Editing a minibinder against a DUF4240 domain-containing protein

This site on a DUF4240 domain-containing protein poses a problem of mixed chemistry. Its largely helical surface sets aromatic rings among acids, amides and histidines, so a binder has to cover greasy patches while leaving the polar groups between them with partners or access to water. The structures and binding outcomes described here are computational estimates, and none has been measured.

Target sequence: MTEKEFWVFLSKSLARGRIPQLSGYRNSDDKLVDAAGAYFGGHSVLFEGHENLAKDIIVEIGELISIPDVTLRAKEAILMILAHHPSKEALWALTKYNKNPDKGLEYTAHFALQECEWWNE

Starting 70-residue binder: LKSLREKHSAEELVSLGANDAGGFKKFLESAAKDAKKEEGKDYSELDIIKEIQLMRMEDDAAKNGKPPPQ

Folding the sequences together gives this model.
Amino acid sequence: MTEKEFWVFLSKSLARGRIPQLSGYRNSDDKLVDAAGAYFGGHSVLFEGHENLAKDIIVEIGELISIPDVTLRAKEAILMILAHHPSKEALWALTKYNKNPDKGLEYTAHFALQECEWWNE
Amino acid sequence: LKSLREKHSAEELVSLGANDAGGFKKFLESAAKDAKKEEGKDYSELDIIKEIQLMRMEDDAAKNGKPPPQ
């Protein structure tokens, strides 16, 4: 599953016509700075009503994040959605993922969990 | 990191990080130096980034009527 395929799947569930796209290629020698910039810029993909996604959708995308065939870009999009959903299901998925994150997404996964924990107090 | 919070907005720093990786790295280095001078404590880039993230979440909470984070 590519990032575009993930957004198409999600937009069908919401009956939306607009497909967002993650931006921000990372060119520096500093992986942490690049991850922070990508995470900060990635908030632009959040759409009106993202916090109201059905729980079964959150569980489904939370399971996708552990599947090797799902691309890192699709996983970044999933992390952004989970980070901003006020549900125990999103928090559980992020907590589980942070125990063994994909290489290249360690910082992004950390930021997403931190933000989700705060929104779910 | 009181000086950081007083001198900069979350929106300013988030925009810098998203749009100018080189400038953001220089900012992180400068903020770490300033904090060491003012507080006597060594802050990592990660520590400063987490503070910026917290500042943003506080601003979002205010806009959405939620309590600020601890």

The binder's fourth helix lies along the site, running from target Leu32 and Phe111 past Phe40 to Trp118 and Trp119. Its second and third helices also reach Phe40, and its tail loop meets the tryptophans. Each trial edits the best design so far, called the reference, and is compared with it.

The first trial is Q53N/P69A. Binder Gln53, in the fourth helix, rests on target Tyr39 and Phe40, and Pro69, in the tail, on Trp118. The binder with Q53N/P69A is predicted to outbind the starting design and becomes the reference. Asn53 hydrogen-bonds to target Gln114, Ala69 meets Asn120, and binder Lys50 and Lys66 gain hydrogen bonds to Gln114 and the Trp118 backbone, respectively. A shorter amide and a more flexible tail may both help the binder settle, but their shares cannot be separated.

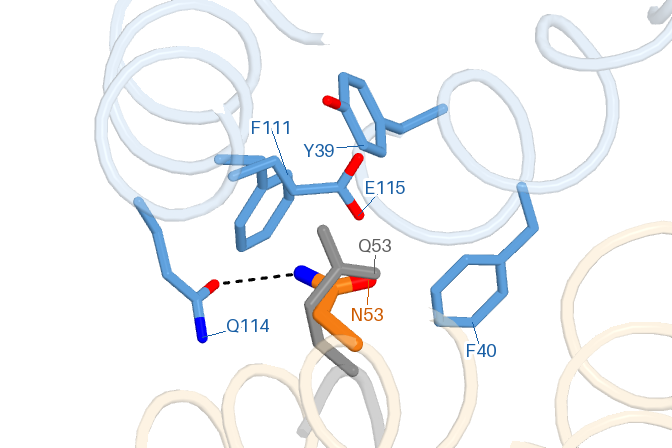
Q53N near target Tyr39, Phe40 and Gln114, with the old side chain gray, the new one orange and target residues blue. Dashes in these pictures mark polar contacts in a single prediction; the description keeps to bonds found in a majority of the models.

Next, E11S/V14I alters the second helix, where Glu11 has no lasting target contact and Val14 lies against target Phe40. The variant is expected to gain affinity, and both edits are carried forward. Ser11 also stays clear of the target, while Ile14 keeps the Phe40 contact. Its extra carbon plausibly covers more of the ring, though Ser11 could contribute indirectly.

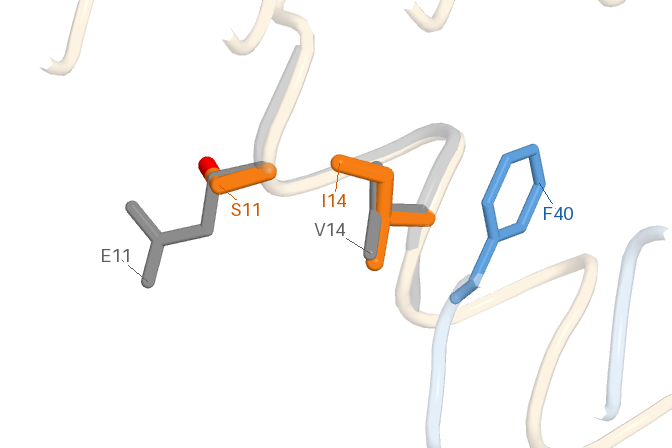
E11S/V14I with target Phe40.

M57R/D60A changes the fourth helix, where Met57 sits against target Glu115, Trp118 and Trp119, and Asp60 against Trp119. With these edits installed, the model gives a far inferior binder. Arg57 forms a salt bridge with Glu115, but Ala60 leaves the target and binder Lys66 loses its backbone partner. The new ion pair apparently cannot repay the lost contacts or the cost of crowding a charge among rings.

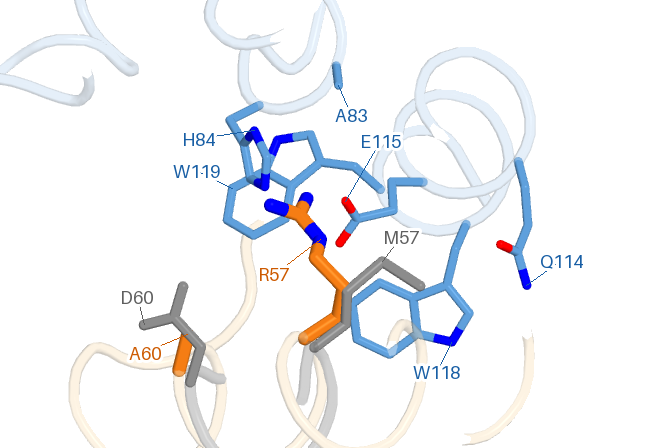
M57R/D60A near target His84, Glu115, Trp118 and Trp119.

E45F/M57R pairs the same arginine with an edit earlier in that helix, where Glu45 lies near the like charge of target Asp30. Predicted affinity falls sharply relative to the reference. Phe45 only grazes the target, Arg57 keeps the tryptophans but misses Glu115, and the salt bridge from binder Lys25 to Asp30 disappears. Arginine is common to both setbacks, suggesting that uncharged methionine suits position 57 better.

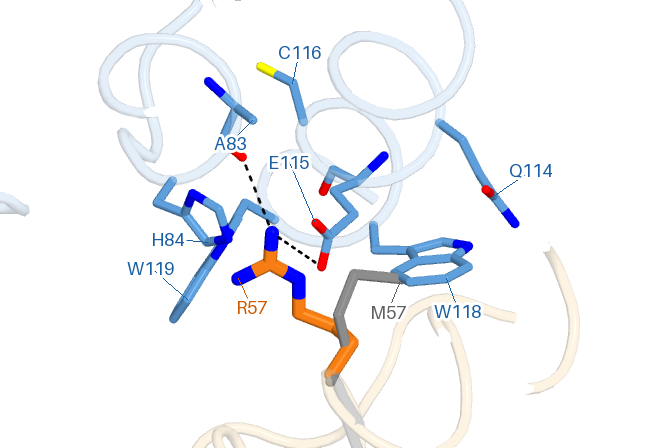
M57R near target Glu115, Trp118 and Trp119.

N53A/M57Y removes the amide bonded to target Gln114 and replaces the methionine beside the tryptophans. With both in place, the binder appears in the model to underperform the reference by far. Ala53 touches Trp118 instead, and Tyr57 bonds to the Trp118 backbone but leaves Glu115. Binder Lys50 also loses its backbone bond to Gln114. The lost polar links, or a ring too rigid for methionine's space, could be responsible.

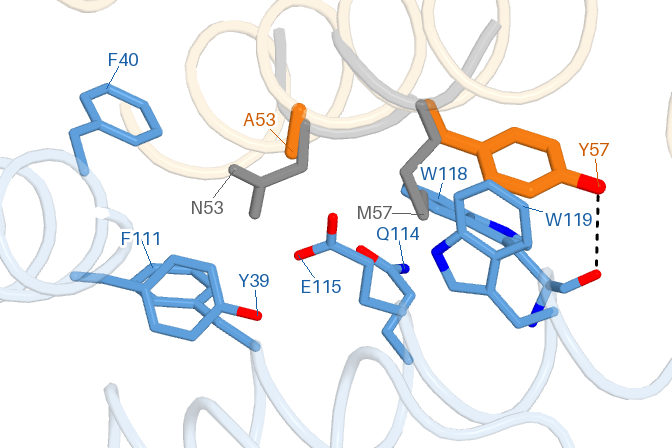
N53A/M57Y near target Gln114, Glu115, Trp118 and Trp119.

L28I/E58W concerns two marginal residues: Leu28, in the third helix, brushes target Val33, and Glu58, in the fourth, brushes Trp118. This binder is predicted to fall well short of the reference. Ile28 remains marginal, Trp58 finds no stable partner, and binder Leu46 comes away from target His110 and Phe111. The edits may disturb how the helices sit, although their own contacts do not explain the result.

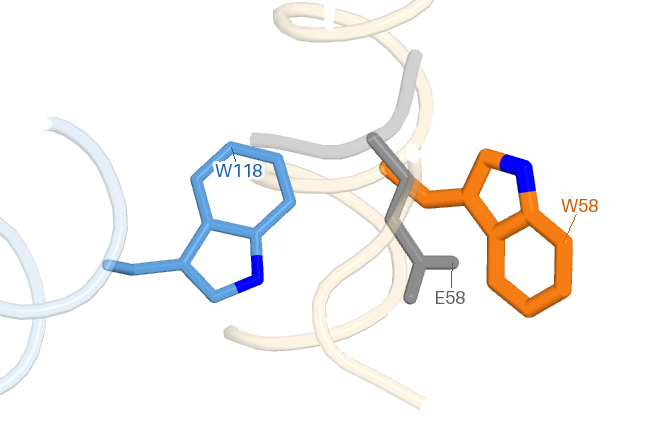
E58W with target Trp118.

In E51Y/N53S, both in the fourth helix, Glu51 has no steady partner and Asn53 bonds to target Gln114. The variant is expected to lose much of its affinity. Tyr51 gains no contact, and Ser53 merely skims Phe40, Gln114 and Glu115. Serine is polar but probably too short to stand in for asparagine.

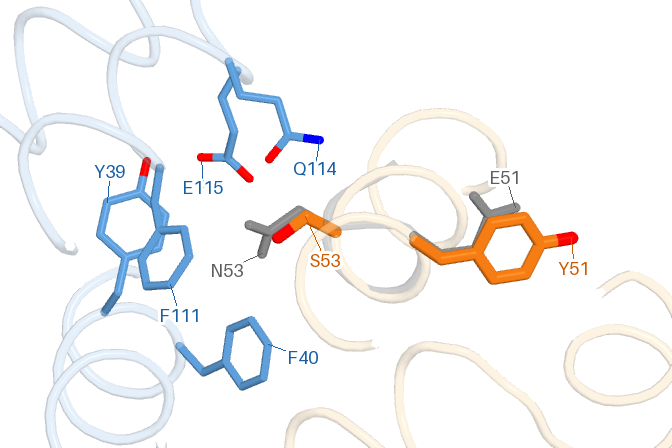
E51Y/N53S near target Phe40, Gln114 and Glu115.

K50E/D60A reverses the charge of Lys50, which lies against target His110 and Gln114 in the fourth helix and hydrogen-bonds to both, and trims Asp60 beside Trp119. The computed result is a much inferior binder. Glu50 keeps both bonds and Ala60 still touches Trp119, but neither residue 50 nor binder Leu46 now rests on His110. A negative charge may be unwelcome near target Glu115 and the site's other acids.

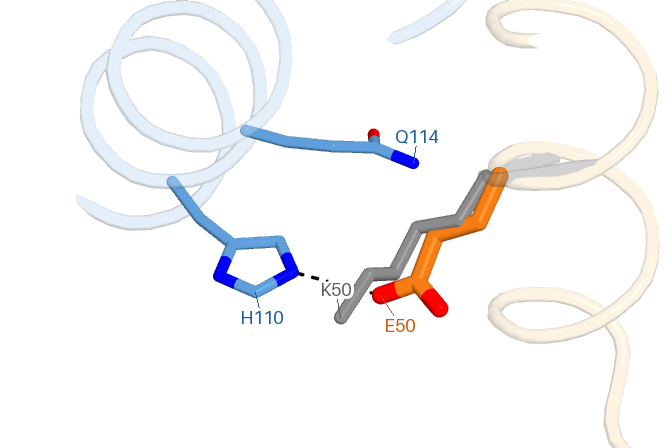
K50E with target His110 and Gln114.

E45F/K50E combines that charge reversal with replacement of the glutamate near target Asp30. Modelled affinity decreases steeply. Glu50 again keeps its hydrogen bonds while losing its close fit against His110, Phe45 makes only glancing contact, and binder Lys25 loses its salt bridge. Preserving hydrogen bonds and removing an apparent repulsion seem insufficient when the surrounding contacts loosen.

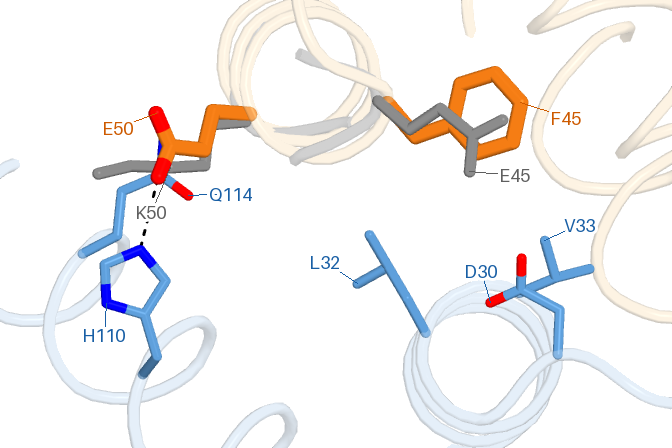
E45F/K50E near target Asp30, Leu32, Val33, His110 and Gln114.

A61L/K66Y edits Ala61, in the fourth helix, and Lys66, in the tail. Both touch target Trp118 and Trp119, and the lysine bonds to the Trp118 backbone. The edited binder appears to underperform the reference in the prediction. Leu61 holds both rings, but Tyr66 turns to target Glu51, and binder Ala69 and Gln70 lose contacts. Lysine may anchor the tail by laying its carbon chain on the rings and offering its amine to a carbonyl.

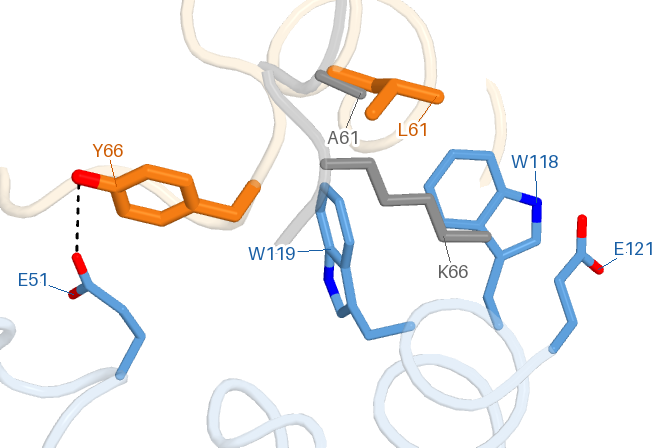
A61L/K66Y near target Glu51, Trp118 and Trp119.

G17Y/L46Q replaces Gly17, which grazes target Gly37 and Phe40 from the second helix, and Leu46, which nestles against Leu32, His110 and Phe111 from the fourth. This binder is predicted to trail the reference badly. Tyr17 covers Val33, Gly37 and Phe40, while Gln46 keeps Leu32 but trades His110 and Phe111 for Tyr107. An amide likely suits this greasy patch poorly, though the bulky tyrosine could also displace the binder.

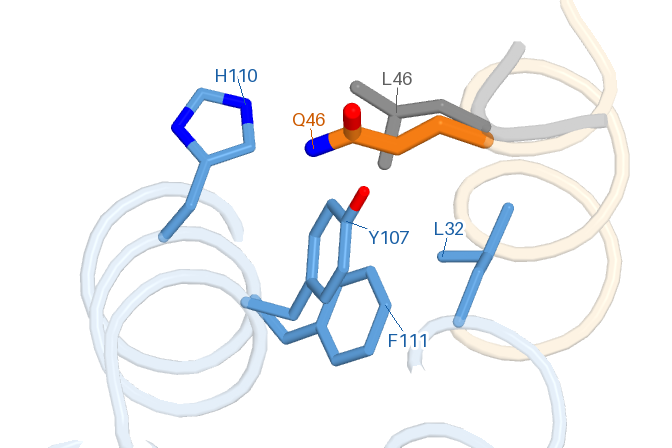
L46Q near target Leu32, Tyr107, His110 and Phe111.

K66R/P67T changes the tail's lysine on the tryptophans and its neighbor Pro67, which touches target Glu51, Pro86 and Trp119. The variant is expected to lose affinity heavily. Arg66 only brushes Glu51, Thr67 only brushes Trp119, and binder Ala69 and Gln70 lose contacts. Positive charge alone seems unable to hold the tail, perhaps because its shape depends on the stiff proline.

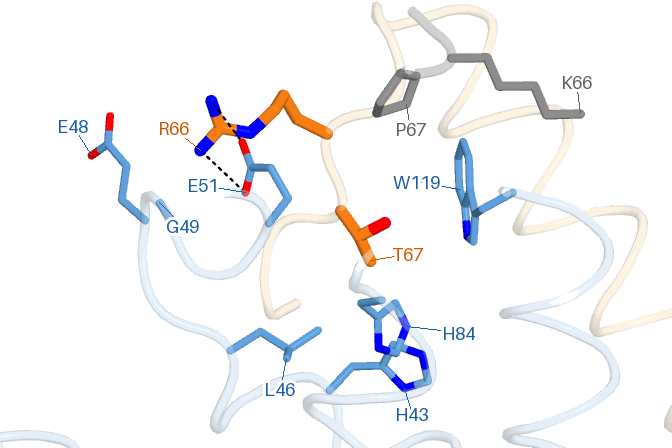
K66R/P67T near target Glu51 and Trp119, with the old binder laid onto the new pose.

I14F/A18S returns to the second helix, where Ile14 lies on target Phe40 and the backbone of Ala18 bonds to Arg26. With these installed, the model gives a superior binder, which becomes the reference. Phe14 spans Phe40 and His43, while Ser18 sits lightly by Gly37, Phe40 and Gly41. Wider aromatic contact plausibly outweighs losing the Arg26 bond and binder Arg56's links to His84 and Glu115, though Ser18 may share the credit. In this pose binder Asn53 rests against Glu115.

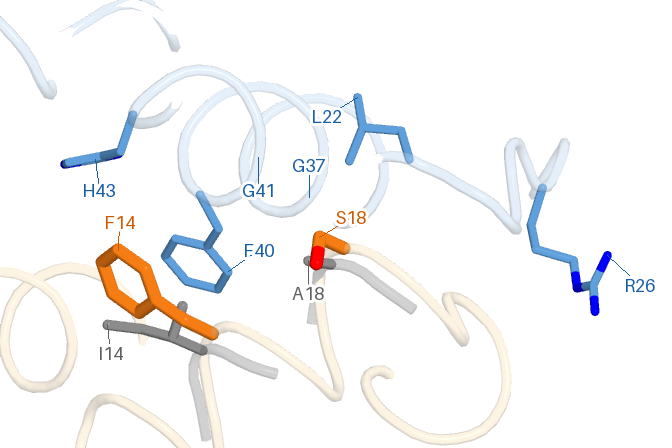
I14F/A18S near target Arg26, Gly37, Phe40, Gly41 and His43.

E58S/P67A shortens Glu58, at the edge of target Trp118, and removes the proline touching Glu51, Pro86 and Trp119. Computed affinity drops greatly against the new reference. Ser58 stays peripheral, Ala67 has no lasting contact, and binder Lys66 lets go of both tryptophans. As with threonine at 67, the tail loosens, suggesting that proline positions its neighbor.

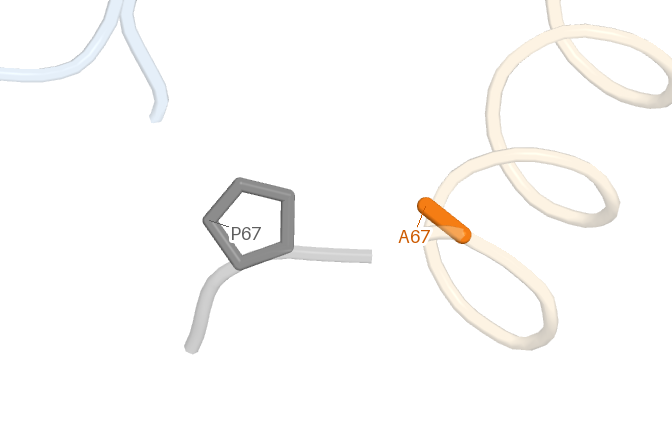
P67A, with the old binder laid onto the new pose and no target residue near enough to draw.

I52A/N53G cuts back Ile52, on target Phe40, and Asn53, on Glu115, in the middle of the fourth helix. The binder appears to be far weaker than the reference in the prediction, which cannot place it with confidence. New contacts are therefore unreadable. Lost hydrophobic bulk and glycine's tendency to destabilize helices are both reasonable suspects.

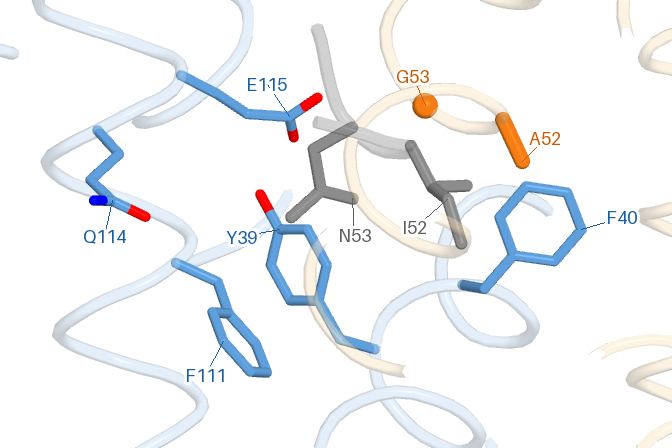
I52A/N53G near target Phe40, Gln114 and Glu115.

K50Y/A69R replaces the lysine on target His110 and Gln114 and the tail alanine on Asn120. This binder is predicted to underperform the reference by a wide margin. Tyr50 touches only Gln114, without the hydrogen bonds. Arg69 bonds to the Trp119 backbone, but binder Lys66 leaves Trp118 and Pro67 leaves Trp119. Each new side chain seems to cost more than it supplies.

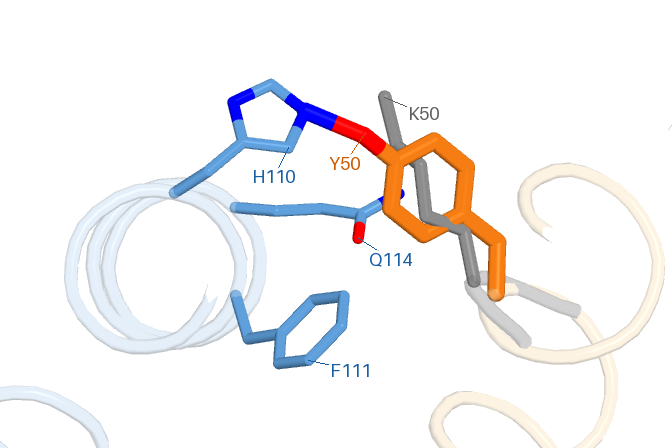
K50Y near target His110, Phe111 and Gln114.

K50D/A69Y revisits the same lysine and alanine, with the same target partners. The variant is expected to lose a great deal of affinity. Tyr69 reaches target Lys88 as well as Asn120, but Asp50 retains only its touch on Gln114. Glutamate, tyrosine and aspartate all give up the close fit against His110, so lysine's long, flexible chain may matter alongside its charge.

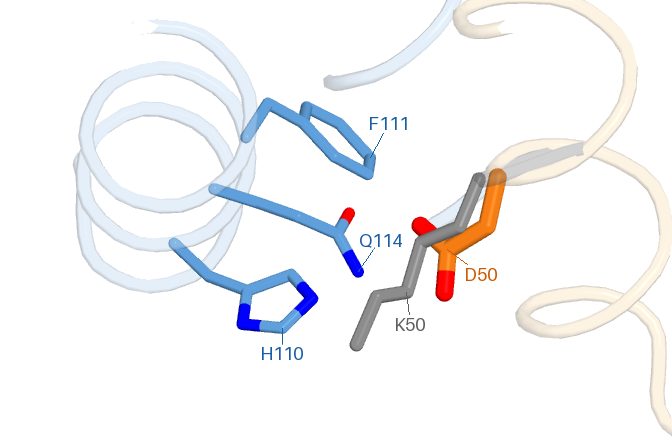
K50D near target His110, Phe111 and Gln114.

N19H/K66M alters Asn19, which brushes target Arg26 from the second helix, and the lysine bonded to the Trp118 backbone. The model gives a far inferior binder. His19 grazes target Tyr25, Met66 keeps only Trp119, and binder Pro67 loses its partners. Methionine resembles lysine's carbon chain but cannot donate the hydrogen bond, which probably helps secure the tail.

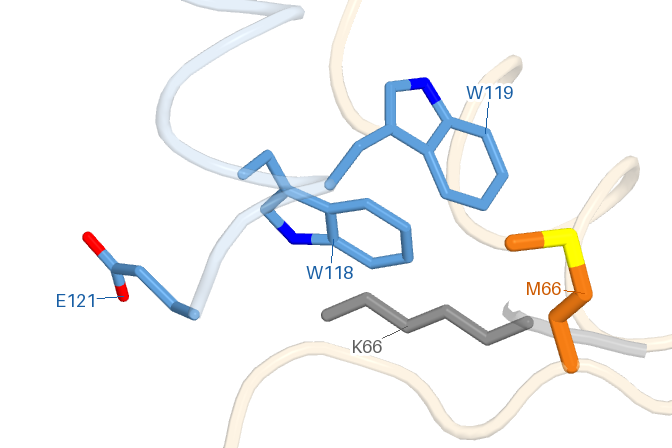
K66M near target Trp118, Trp119 and Glu121.

The best design overall carries E11S/V14F/A18S/Q53N/P69A. It is predicted to bind far better than the start, with a confidently modelled interface.

Final binder sequence: LKSLREKHSASELFSLGSNDAGGFKKFLESAAKDAKKEEGKDYSELDIIKEINLMRMEDDAAKNGKPPAQ

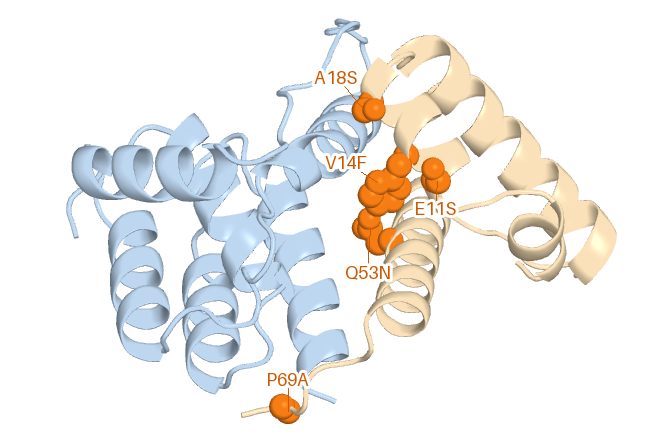
The final complex, with the target pale blue, the binder pale orange and side chains that differ from the start as orange spheres.

The predictions favor hydrophobic cover for the target's greasy patches: phenylalanine at binder position 14 across target Phe40 and His43, supported on Phe40 by Phe24 and Ile52, with Leu46 and Ile49 against Leu32 and Phe111. Along the polar stretch they favor lysine at 50 for target His110 and Gln114, and asparagine at 53 near Gln114 and Glu115. Target Trp118 and Trp119 appear best served by methionine at 57, with Asp60 and Ala61 alongside, and by a tail with lysine at 66, proline at 67 and a small residue at 69.

They disfavor acids or tyrosine at binder position 50, anything smaller than asparagine at 53, arginine or tyrosine at 57, glutamine at 46, and replacement of Lys66 or Pro67. Large rings at 45, 51 and 58 find little to hold. Because edits come in pairs, these preferences are inferences, firmest where several substitutions at one position agree.